Student: The target is the bacterial mobilization protein MobC from Bacteroidales, possibly a single domain of it: MEQKNNNKNKAIGGRPPLDKMEKRTEILSFKCTVLERHIINGKAMTAGVTLGEYIRNTAINGNITARLTPEDVKLIRSLSGMANNLNQLAKNANTFGYASVSESVSELADEIDKIIKLIKA

The starting design is a 90-residue minibinder: MSSESEILELFILASQGFYEAVKLLVDEDDDDDEVEELIKEVESLIEEVEEQLENPDPDEPPDFDDIVEKLNRAEKRLLDIYRRRRRRRR

Co-folded model of the target and the binder:
Amino acid sequence: MEQKNNNKNKAIGGRPPLDKMEKRTEILSFKCTVLERHIINGKAMTAGVTLGEYIRNTAINGNITARLTPEDVKLIRSLSGMANNLNQLAKNANTFGYASVSESVSELADEIDKIIKLIKA
Amino acid sequence: MSSESEILELFILASQGFYEAVKLLVDEDDDDDEVEELIKEVESLIEEVEEQLENPDPDEPPDFDDIVEKLNRAEKRLLDIYRRRRRRRR
Repeated sequence: MEQKNNNKNKAIGGRPPLDKMEKRTEILSFKCTVLERHIINGKAMTAGVTLGEYIRNTAINGNITARLTPEDVKLIRSLSGMANNLNQLAKNANTFGYASVSESVSELADEIDKIIKLIKA
Repeated sequence: MSSESEILELFILASQGFYEAVKLLVDEDDDDDEVEELIKEVESLIEEVEEQLENPDPDEPPDFDDIVEKLNRAEKRLLDIYRRRRRRRR
């Protein structure tokens, strides 16, 4: 069972006075469904903050998992094709007696597979 | 077709696939000197392998280890470019 520790030491030197950068003068807006509004509002109420404060804090401190772009999908397809060709090459090199080349090509195919996994992560 | 020719053809196919992958990294929003340099490197490799296939020299057989090393170097450059671009997007 882990016990939470409060970090109360906040090294803040020379806080600037409120100016244009610290005043909340900007408006951000978005559309959502009725269901989404109820969910977000419920979370804000549970946290004991206003809807606006909840949204602002979670957007600033939160993170969103990037989805694959169409370009990423095309890249994965091209690299997958290369890996397949390299595996075929490794098989043929081994059959023809080029065992060292076959091993090196197989290692390159494995590196291509690692790139593909990185893109998908 | 000789075993050397078959292996060279397969290297061309793999390199062509890699060439297409590198071309997908061309980005109108970035300075693409790195990507353009990598494209030229892979093009040069493909041309080199095609020359060996079309004009075999019985006194100087293909150096398959050299071809793999060049592909491996190009792969590492692709990975570095992709990682930097991905960090910018996130």

Where do they meet?

Tutor: The binder's first and third helices lie against a mostly helical, largely hydrophobic surface of MobC. Target Leu89, Phe96 and Tyr98 sit toward one end, Met82, Leu86 and Leu108 in the middle, and Leu75, Ile115 and Leu118 toward the other. All structures and binding changes here are computed, with no measurement to confirm them. Each round mutates the template, meaning the best design so far.

Student: What happens with F11K+R83Y?

Tutor: It ranks far lower, and no reliable binding pose emerges. In the template, binder Phe11 rests against target Leu89 and Val105, while binder Arg83 only grazes target Leu118. Trading an aromatic ring for a charge among hydrophobic neighbours is the likelier problem, though the two mutations are not separated.

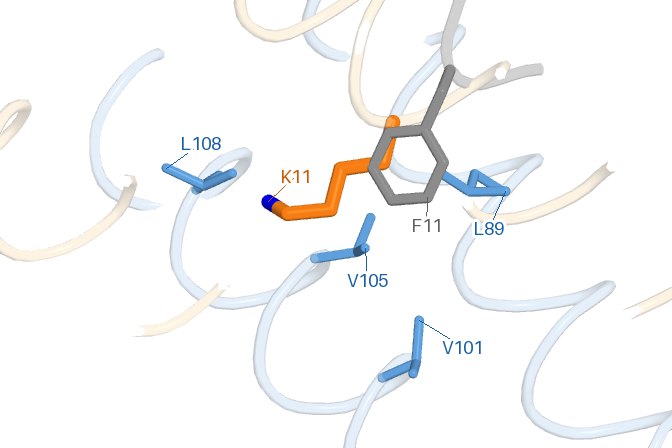
F11K beside target Leu89, Val101, Val105 and Leu108, with the old side chain gray, the new one orange and target residues blue. Each close-up shows one of several predicted models, with close polar atoms joined by dashes; a bond that most other predictions lack is treated as absent in the text.

Student: And A14G, in the first helix?

Tutor: This also ranks far lower. Binder Ala14 touches target Leu86, whereas the glycine variant cannot be placed with confidence. Glycine removes the methyl group and makes a helix more flexible, and either effect could matter.

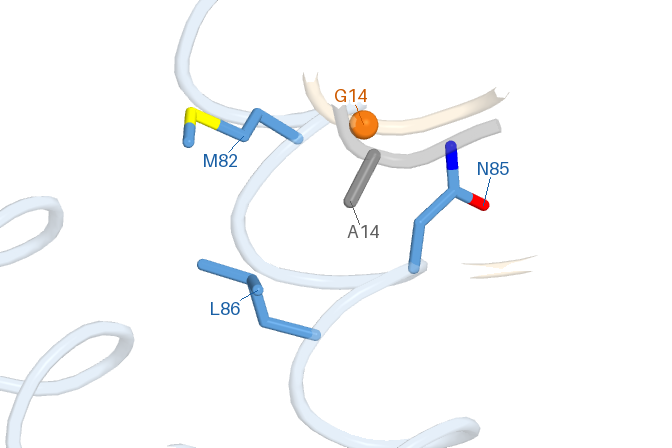
A14G, laid onto the template's pose, with target Met82, Asn85 and Leu86.

Student: How does S3L do?

Tutor: Far lower than the template. Binder Ser3 lies against target Phe96, but the leucine meets target Ala93, Tyr98 and Val101, with the binder docked differently. The larger side chain may favor another arrangement, so added hydrophobic contact is not automatically a gain.

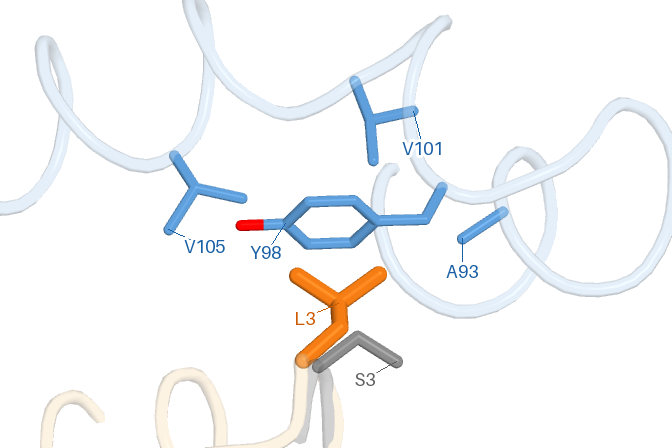
S3L with target Ala93, Tyr98, Val101 and Val105, the old binder laid onto the new pose.

Student: What about L71K, in the third helix?

Tutor: The ranking drops sharply. Binder Leu71 sits against target Leu108, and with lysine the model finds no convincing pose. Presumably this spot needs a sizeable nonpolar group, and burying a charge there costs too much.

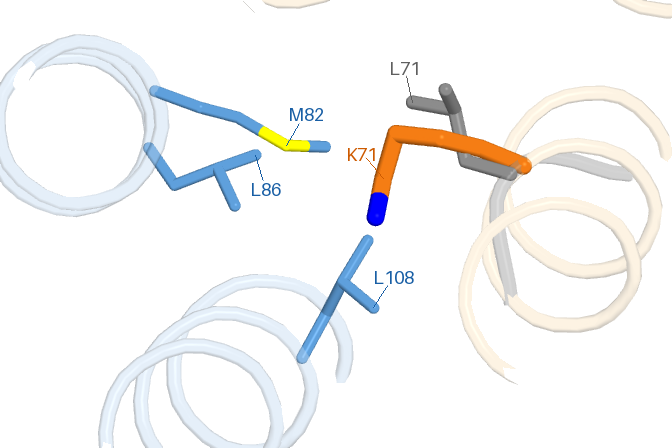
L71K, laid onto the template's pose, with target Met82, Leu86 and Leu108.

Student: What does I7R+G17N do?

Tutor: It ranks much lower, and the binder docks another way. Binder Ile7 nestles among target Leu89, Phe96 and Tyr98, but Arg7 ends up by target Leu75, in a salt bridge with target Asp72. Binder position 17 moves from the edge of target Ser78 to target Leu108 and Ile112. Arginine plausibly suits the original hydrophobic patch poorly, but this round cannot apportion blame.

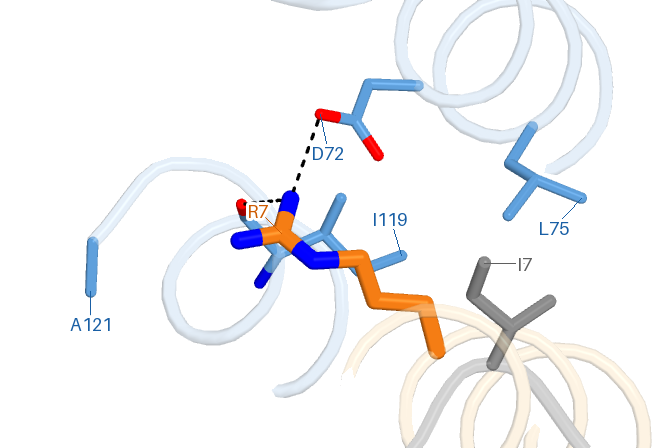
I7R with target Asp72, Leu75, Ile119 and Ala121, the old binder laid onto the new pose.

Student: And A14P+V68K?

Tutor: Far lower again, without a dependable pose. The template has binder Ala14 against target Leu86 and binder Val68 against target Ser104. Proline disrupts helical hydrogen bonding, and lysine brings a long, charged side chain to a close contact. Either could be responsible.

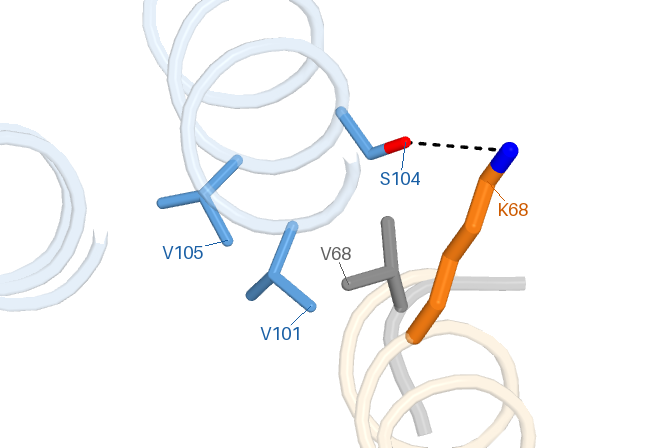
V68K with target Val101, Ser104 and Val105.

Student: How does E20D fare?

Tutor: It ranks higher and becomes the template. Binder residue 20 only brushes target Ser78, whether it is glutamate or aspartate. The side chain shortens and keeps its charge, but the contacts do not explain the gain.

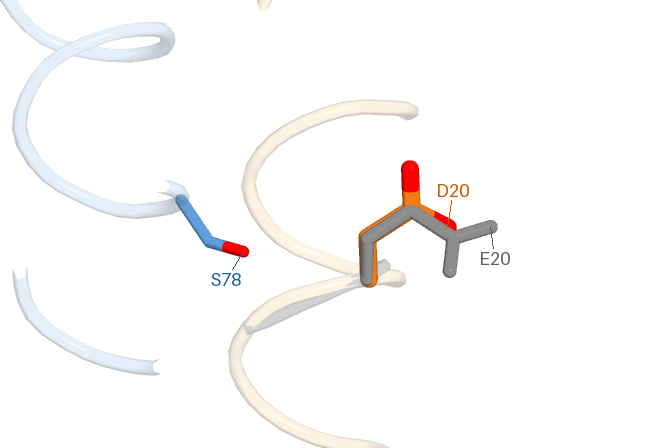
E20D beside target Ser78.

Student: What comes of I7M+E75L?

Tutor: The pair ranks higher, and both are carried forward. Binder Met7 keeps isoleucine's contacts with target Leu89, Phe96 and Tyr98 and also reaches Ala93. Binder Glu75 lies among target Leu108, Ile112 and Ile115, close to the like charge of target Glu111. Leucine there contacts all of them and should remove the repulsion. Binder Asn72 also gains target Leu108, and binder Arg86 adds a hydrogen bond to the backbone of target Ile119. Both mutations make chemical sense, but neither can be credited alone.

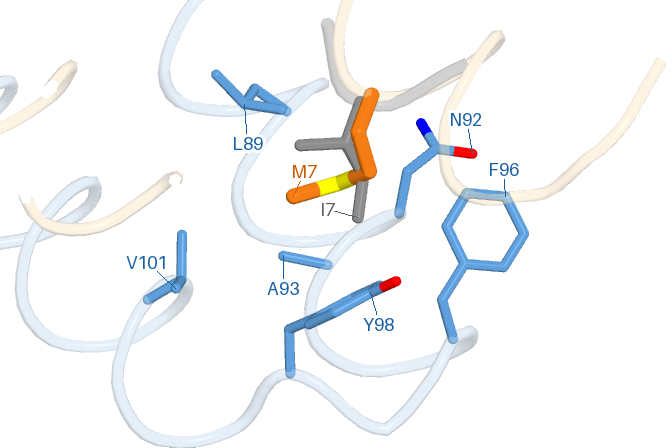
I7M with target Leu89, Asn92, Ala93, Phe96, Tyr98 and Val101.

Student: And M7Y at that same position?

Tutor: That ranks far lower. Binder Tyr7 keeps methionine's partners and even hydrogen-bonds to the backbone of target Leu89. Elsewhere, however, binder Leu10 loses target Asn92, binder Phe11 loses target Val105, and binder Leu75 loses target Glu111. The rigid ring may be too bulky to let its neighbours settle.

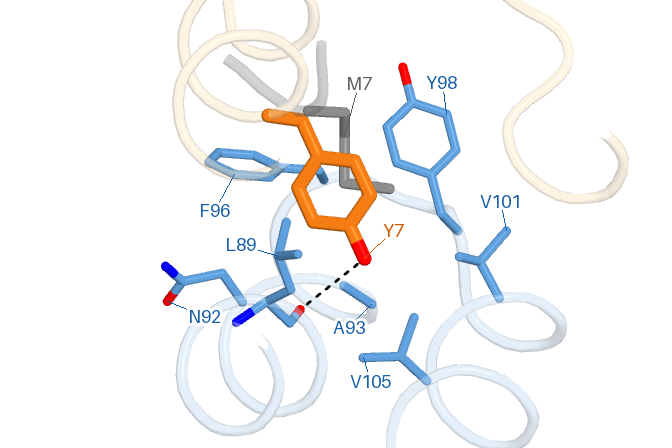
M7Y with target Leu89, Asn92, Ala93, Phe96, Tyr98, Val101 and Val105.

Student: What about E4D+L71A?

Tutor: It falls far below the template. Binder Asp4 hydrogen-bonds to target Tyr98, which the glutamate only skims, and binder Arg83 gains target Leu118. But binder Ala71 scarcely reaches target Leu108. Together with L71K, this suggests that leucine's nonpolar bulk matters, although E4D could contribute to the drop.

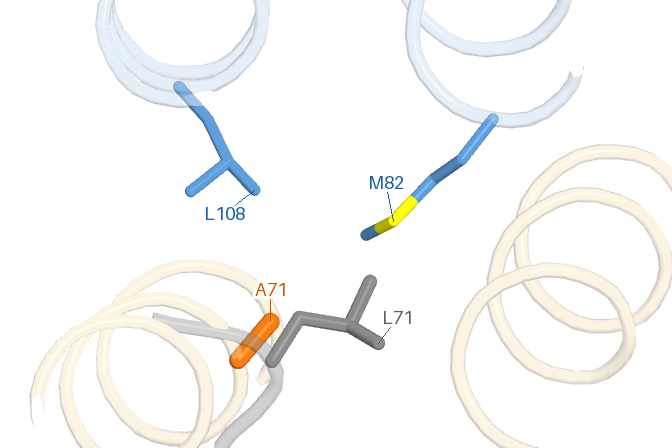
L71A with target Met82 and Leu108.

Student: What does G17N do by itself?

Tutor: It ranks higher and joins the template. Binder Gly17 hardly touches target Ser78, whereas asparagine lies against target Gly81 and Met82 and hydrogen-bonds to target Asn85. Binder Ala14 now contacts Asn85 too, including a hydrogen bond from its backbone, and binder Leu10 trades target Asn92 for Gln88. The amide appears to fill a gap beside a polar partner. That points to I7R as the trouble in the earlier pair, though the template has changed since.

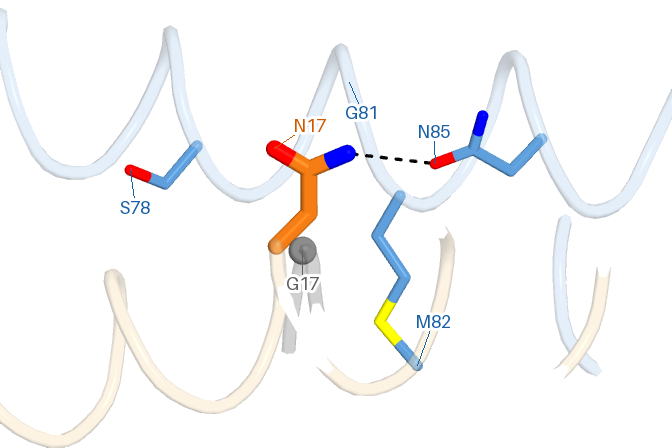
G17N with target Ser78, Gly81, Met82 and Asn85.

Student: How about S3P?

Tutor: It ranks about the same, so the template stays. Binder Pro3 rests on target Phe96 as serine does. Binder Glu4 gains a hydrogen bond to target Tyr98, and binder Arg90 one to the backbone of target Ala121, without evident benefit. Proline is compact and often tolerated at the start of a helix, which may be why it fares differently from leucine.

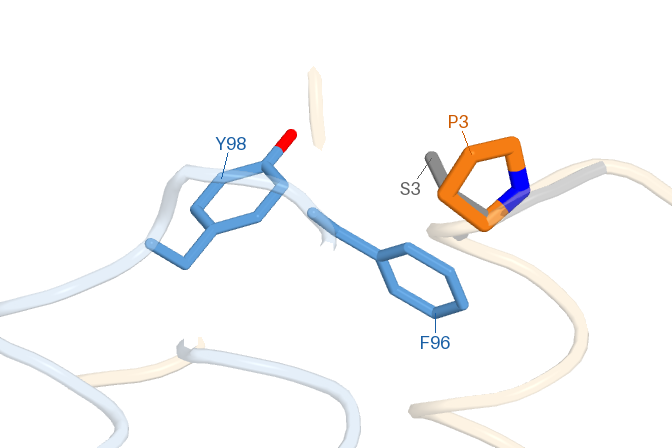
S3P with target Phe96 and Tyr98.

Student: And V68I?

Tutor: The ranking is level, and valine stays. Binder Ile68 keeps target Ser104 and adds Val105. Other gains include hydrogen bonds from binder Glu4 to target Tyr98 and from binder Asn17 to the backbone of target Met82, but binder Ala14 loses target Asn85. The changes may simply cancel.

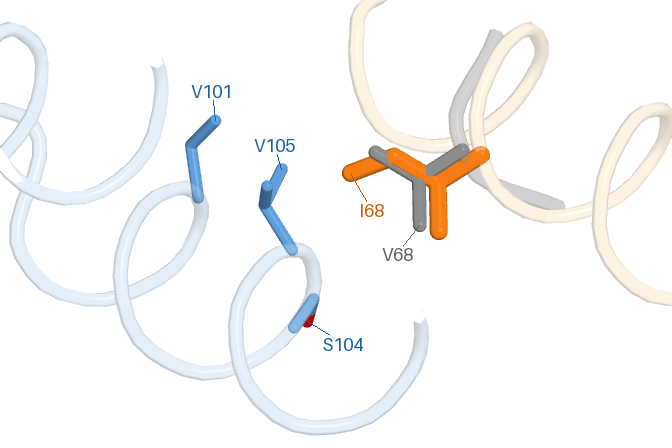
V68I with target Val101, Ser104 and Val105.

Student: What happens with R86K?

Tutor: It ties with the template and is not adopted. Binder Arg86 hydrogen-bonds to the backbone of target Leu118, Ile119 and Ala121, while lysine makes no lasting contact. Those bonds at the target's chain end seem to add little, perhaps because water can replace them.

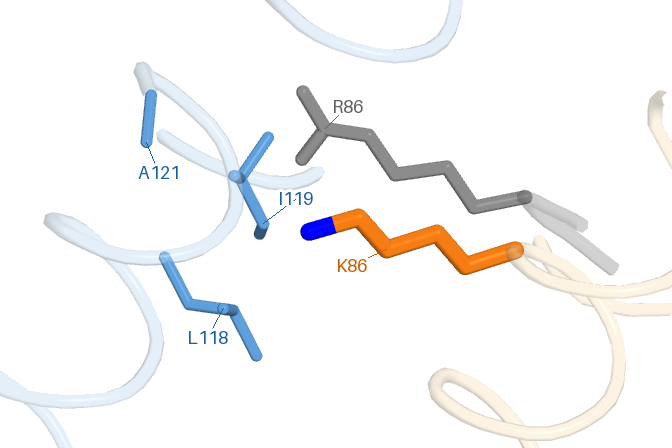
R86K with target Leu118, Ile119 and Ala121.

Student: Where does E6Q+M7V land?

Tutor: Lower than the template. Binder Gln6 touches target Phe96 just as glutamate does, but binder Val7 no longer reaches target Ala93. Binder Ala14 loses target Asn85, while binder Leu10 gains target Asn92 and binder Phe11 gains target Val101. Valine may be too short for this pocket, though the lost charge at binder position 6 could also count.

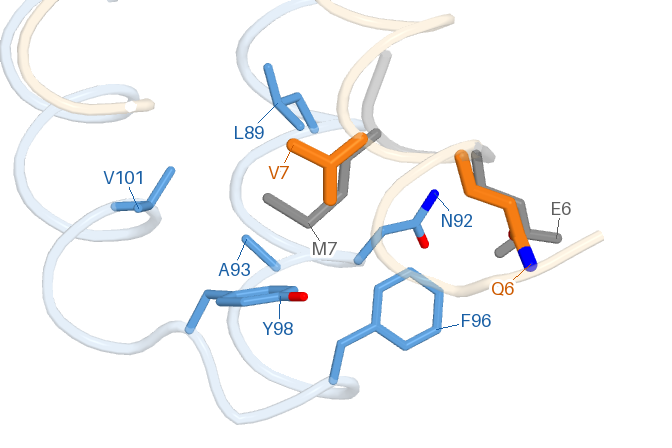
M7V and E6Q with target Leu89, Asn92, Ala93, Phe96, Tyr98 and Val101.

Student: And D65G?

Tutor: There is no real change in rank, so aspartate remains. Binder Asp65 only grazes target Ser100 and Val101, and glycine still skims Val101. Binder Leu75 picks up target Leu108 and binder Tyr82 picks up target Leu118, to no clear effect. Position 65 looks peripheral, which may explain why it tolerates glycine when position 14 does not.

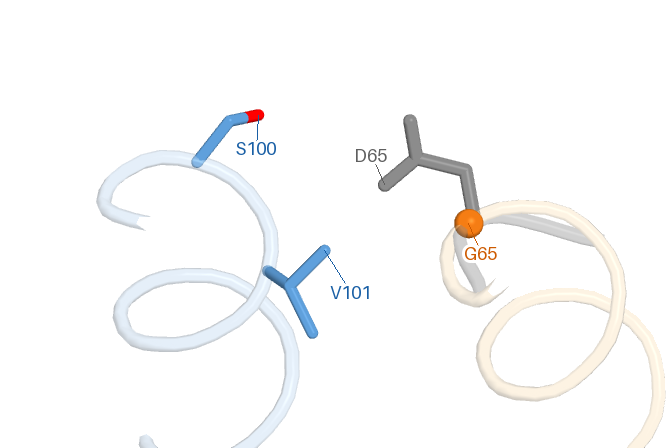
D65G with target Ser100 and Val101.

Student: What about R86H?

Tutor: It ranks alongside the template, which is kept. Binder His86 has no stable partner, so arginine's hydrogen bonds to the target backbone disappear. Binder Arg89 also loses its salt bridge to target Asp72, and binder Leu75 its contact with target Glu111. As with lysine, the polar links at this end appear dispensable.

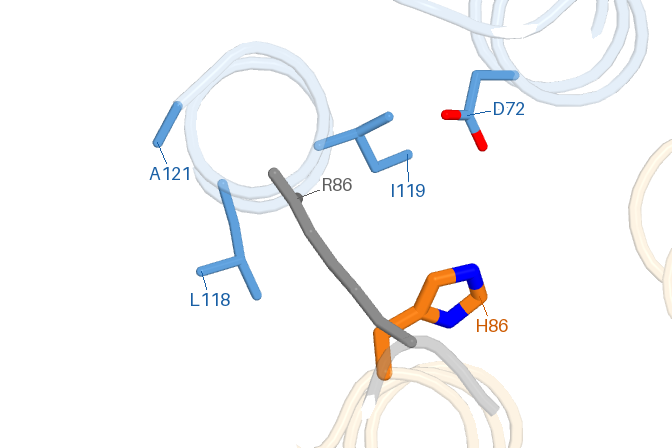
R86H with target Asp72, Leu118, Ile119 and Ala121.

Student: Which design is best overall?

Tutor: The one carrying I7M+G17N+E20D+E75L. It ranks far higher than the start, and its interface is predicted with confidence: MSSESEMLELFILASQNFYDAVKLLVDEDDDDDEVEELIKEVESLIEEVEEQLENPDPDEPPDFDDIVEKLNRALKRLLDIYRRRRRRRR

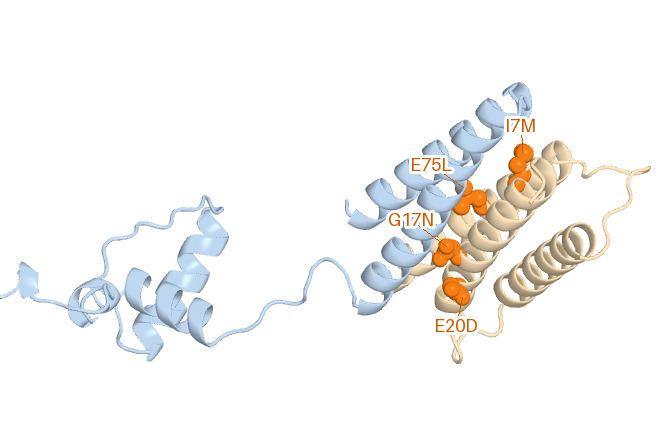
The final complex, with the target pale blue, the binder pale orange and side chains that differ from the start shown as orange spheres.

Student: So what does MobC want from a binder?

Tutor: The predictions favor a closely fitted hydrophobic face on two helices. On the binder's first helix, that means Met7 among target Leu89, Ala93, Phe96 and Tyr98, Phe11 against target Leu89 and Val105, and Ala14 against target Leu86. On the third, it means Leu71 against target Leu108, and Leu75 by target Glu111, Ile112 and Ile115. The evidence for Phe11 and Leu75 comes only from paired mutations. Binder Phe18, Phe64 and Tyr82 extend this face but are untested.

Polar groups do well in particular places: binder Asn17 pairs with target Asn85, and aspartate is preferred to glutamate at binder position 20 for unclear reasons. Binder positions 65 and 86 look forgiving, position 3 accepts serine or proline, and position 68 accepts valine or isoleucine.

The predictions argue against charges on the hydrophobic face, leucine at binder position 3, tyrosine at 7, glycine at 14, and probably short side chains at 7 and 71. An extra hydrogen bond is unlikely to improve predicted binding if the surrounding packing suffers.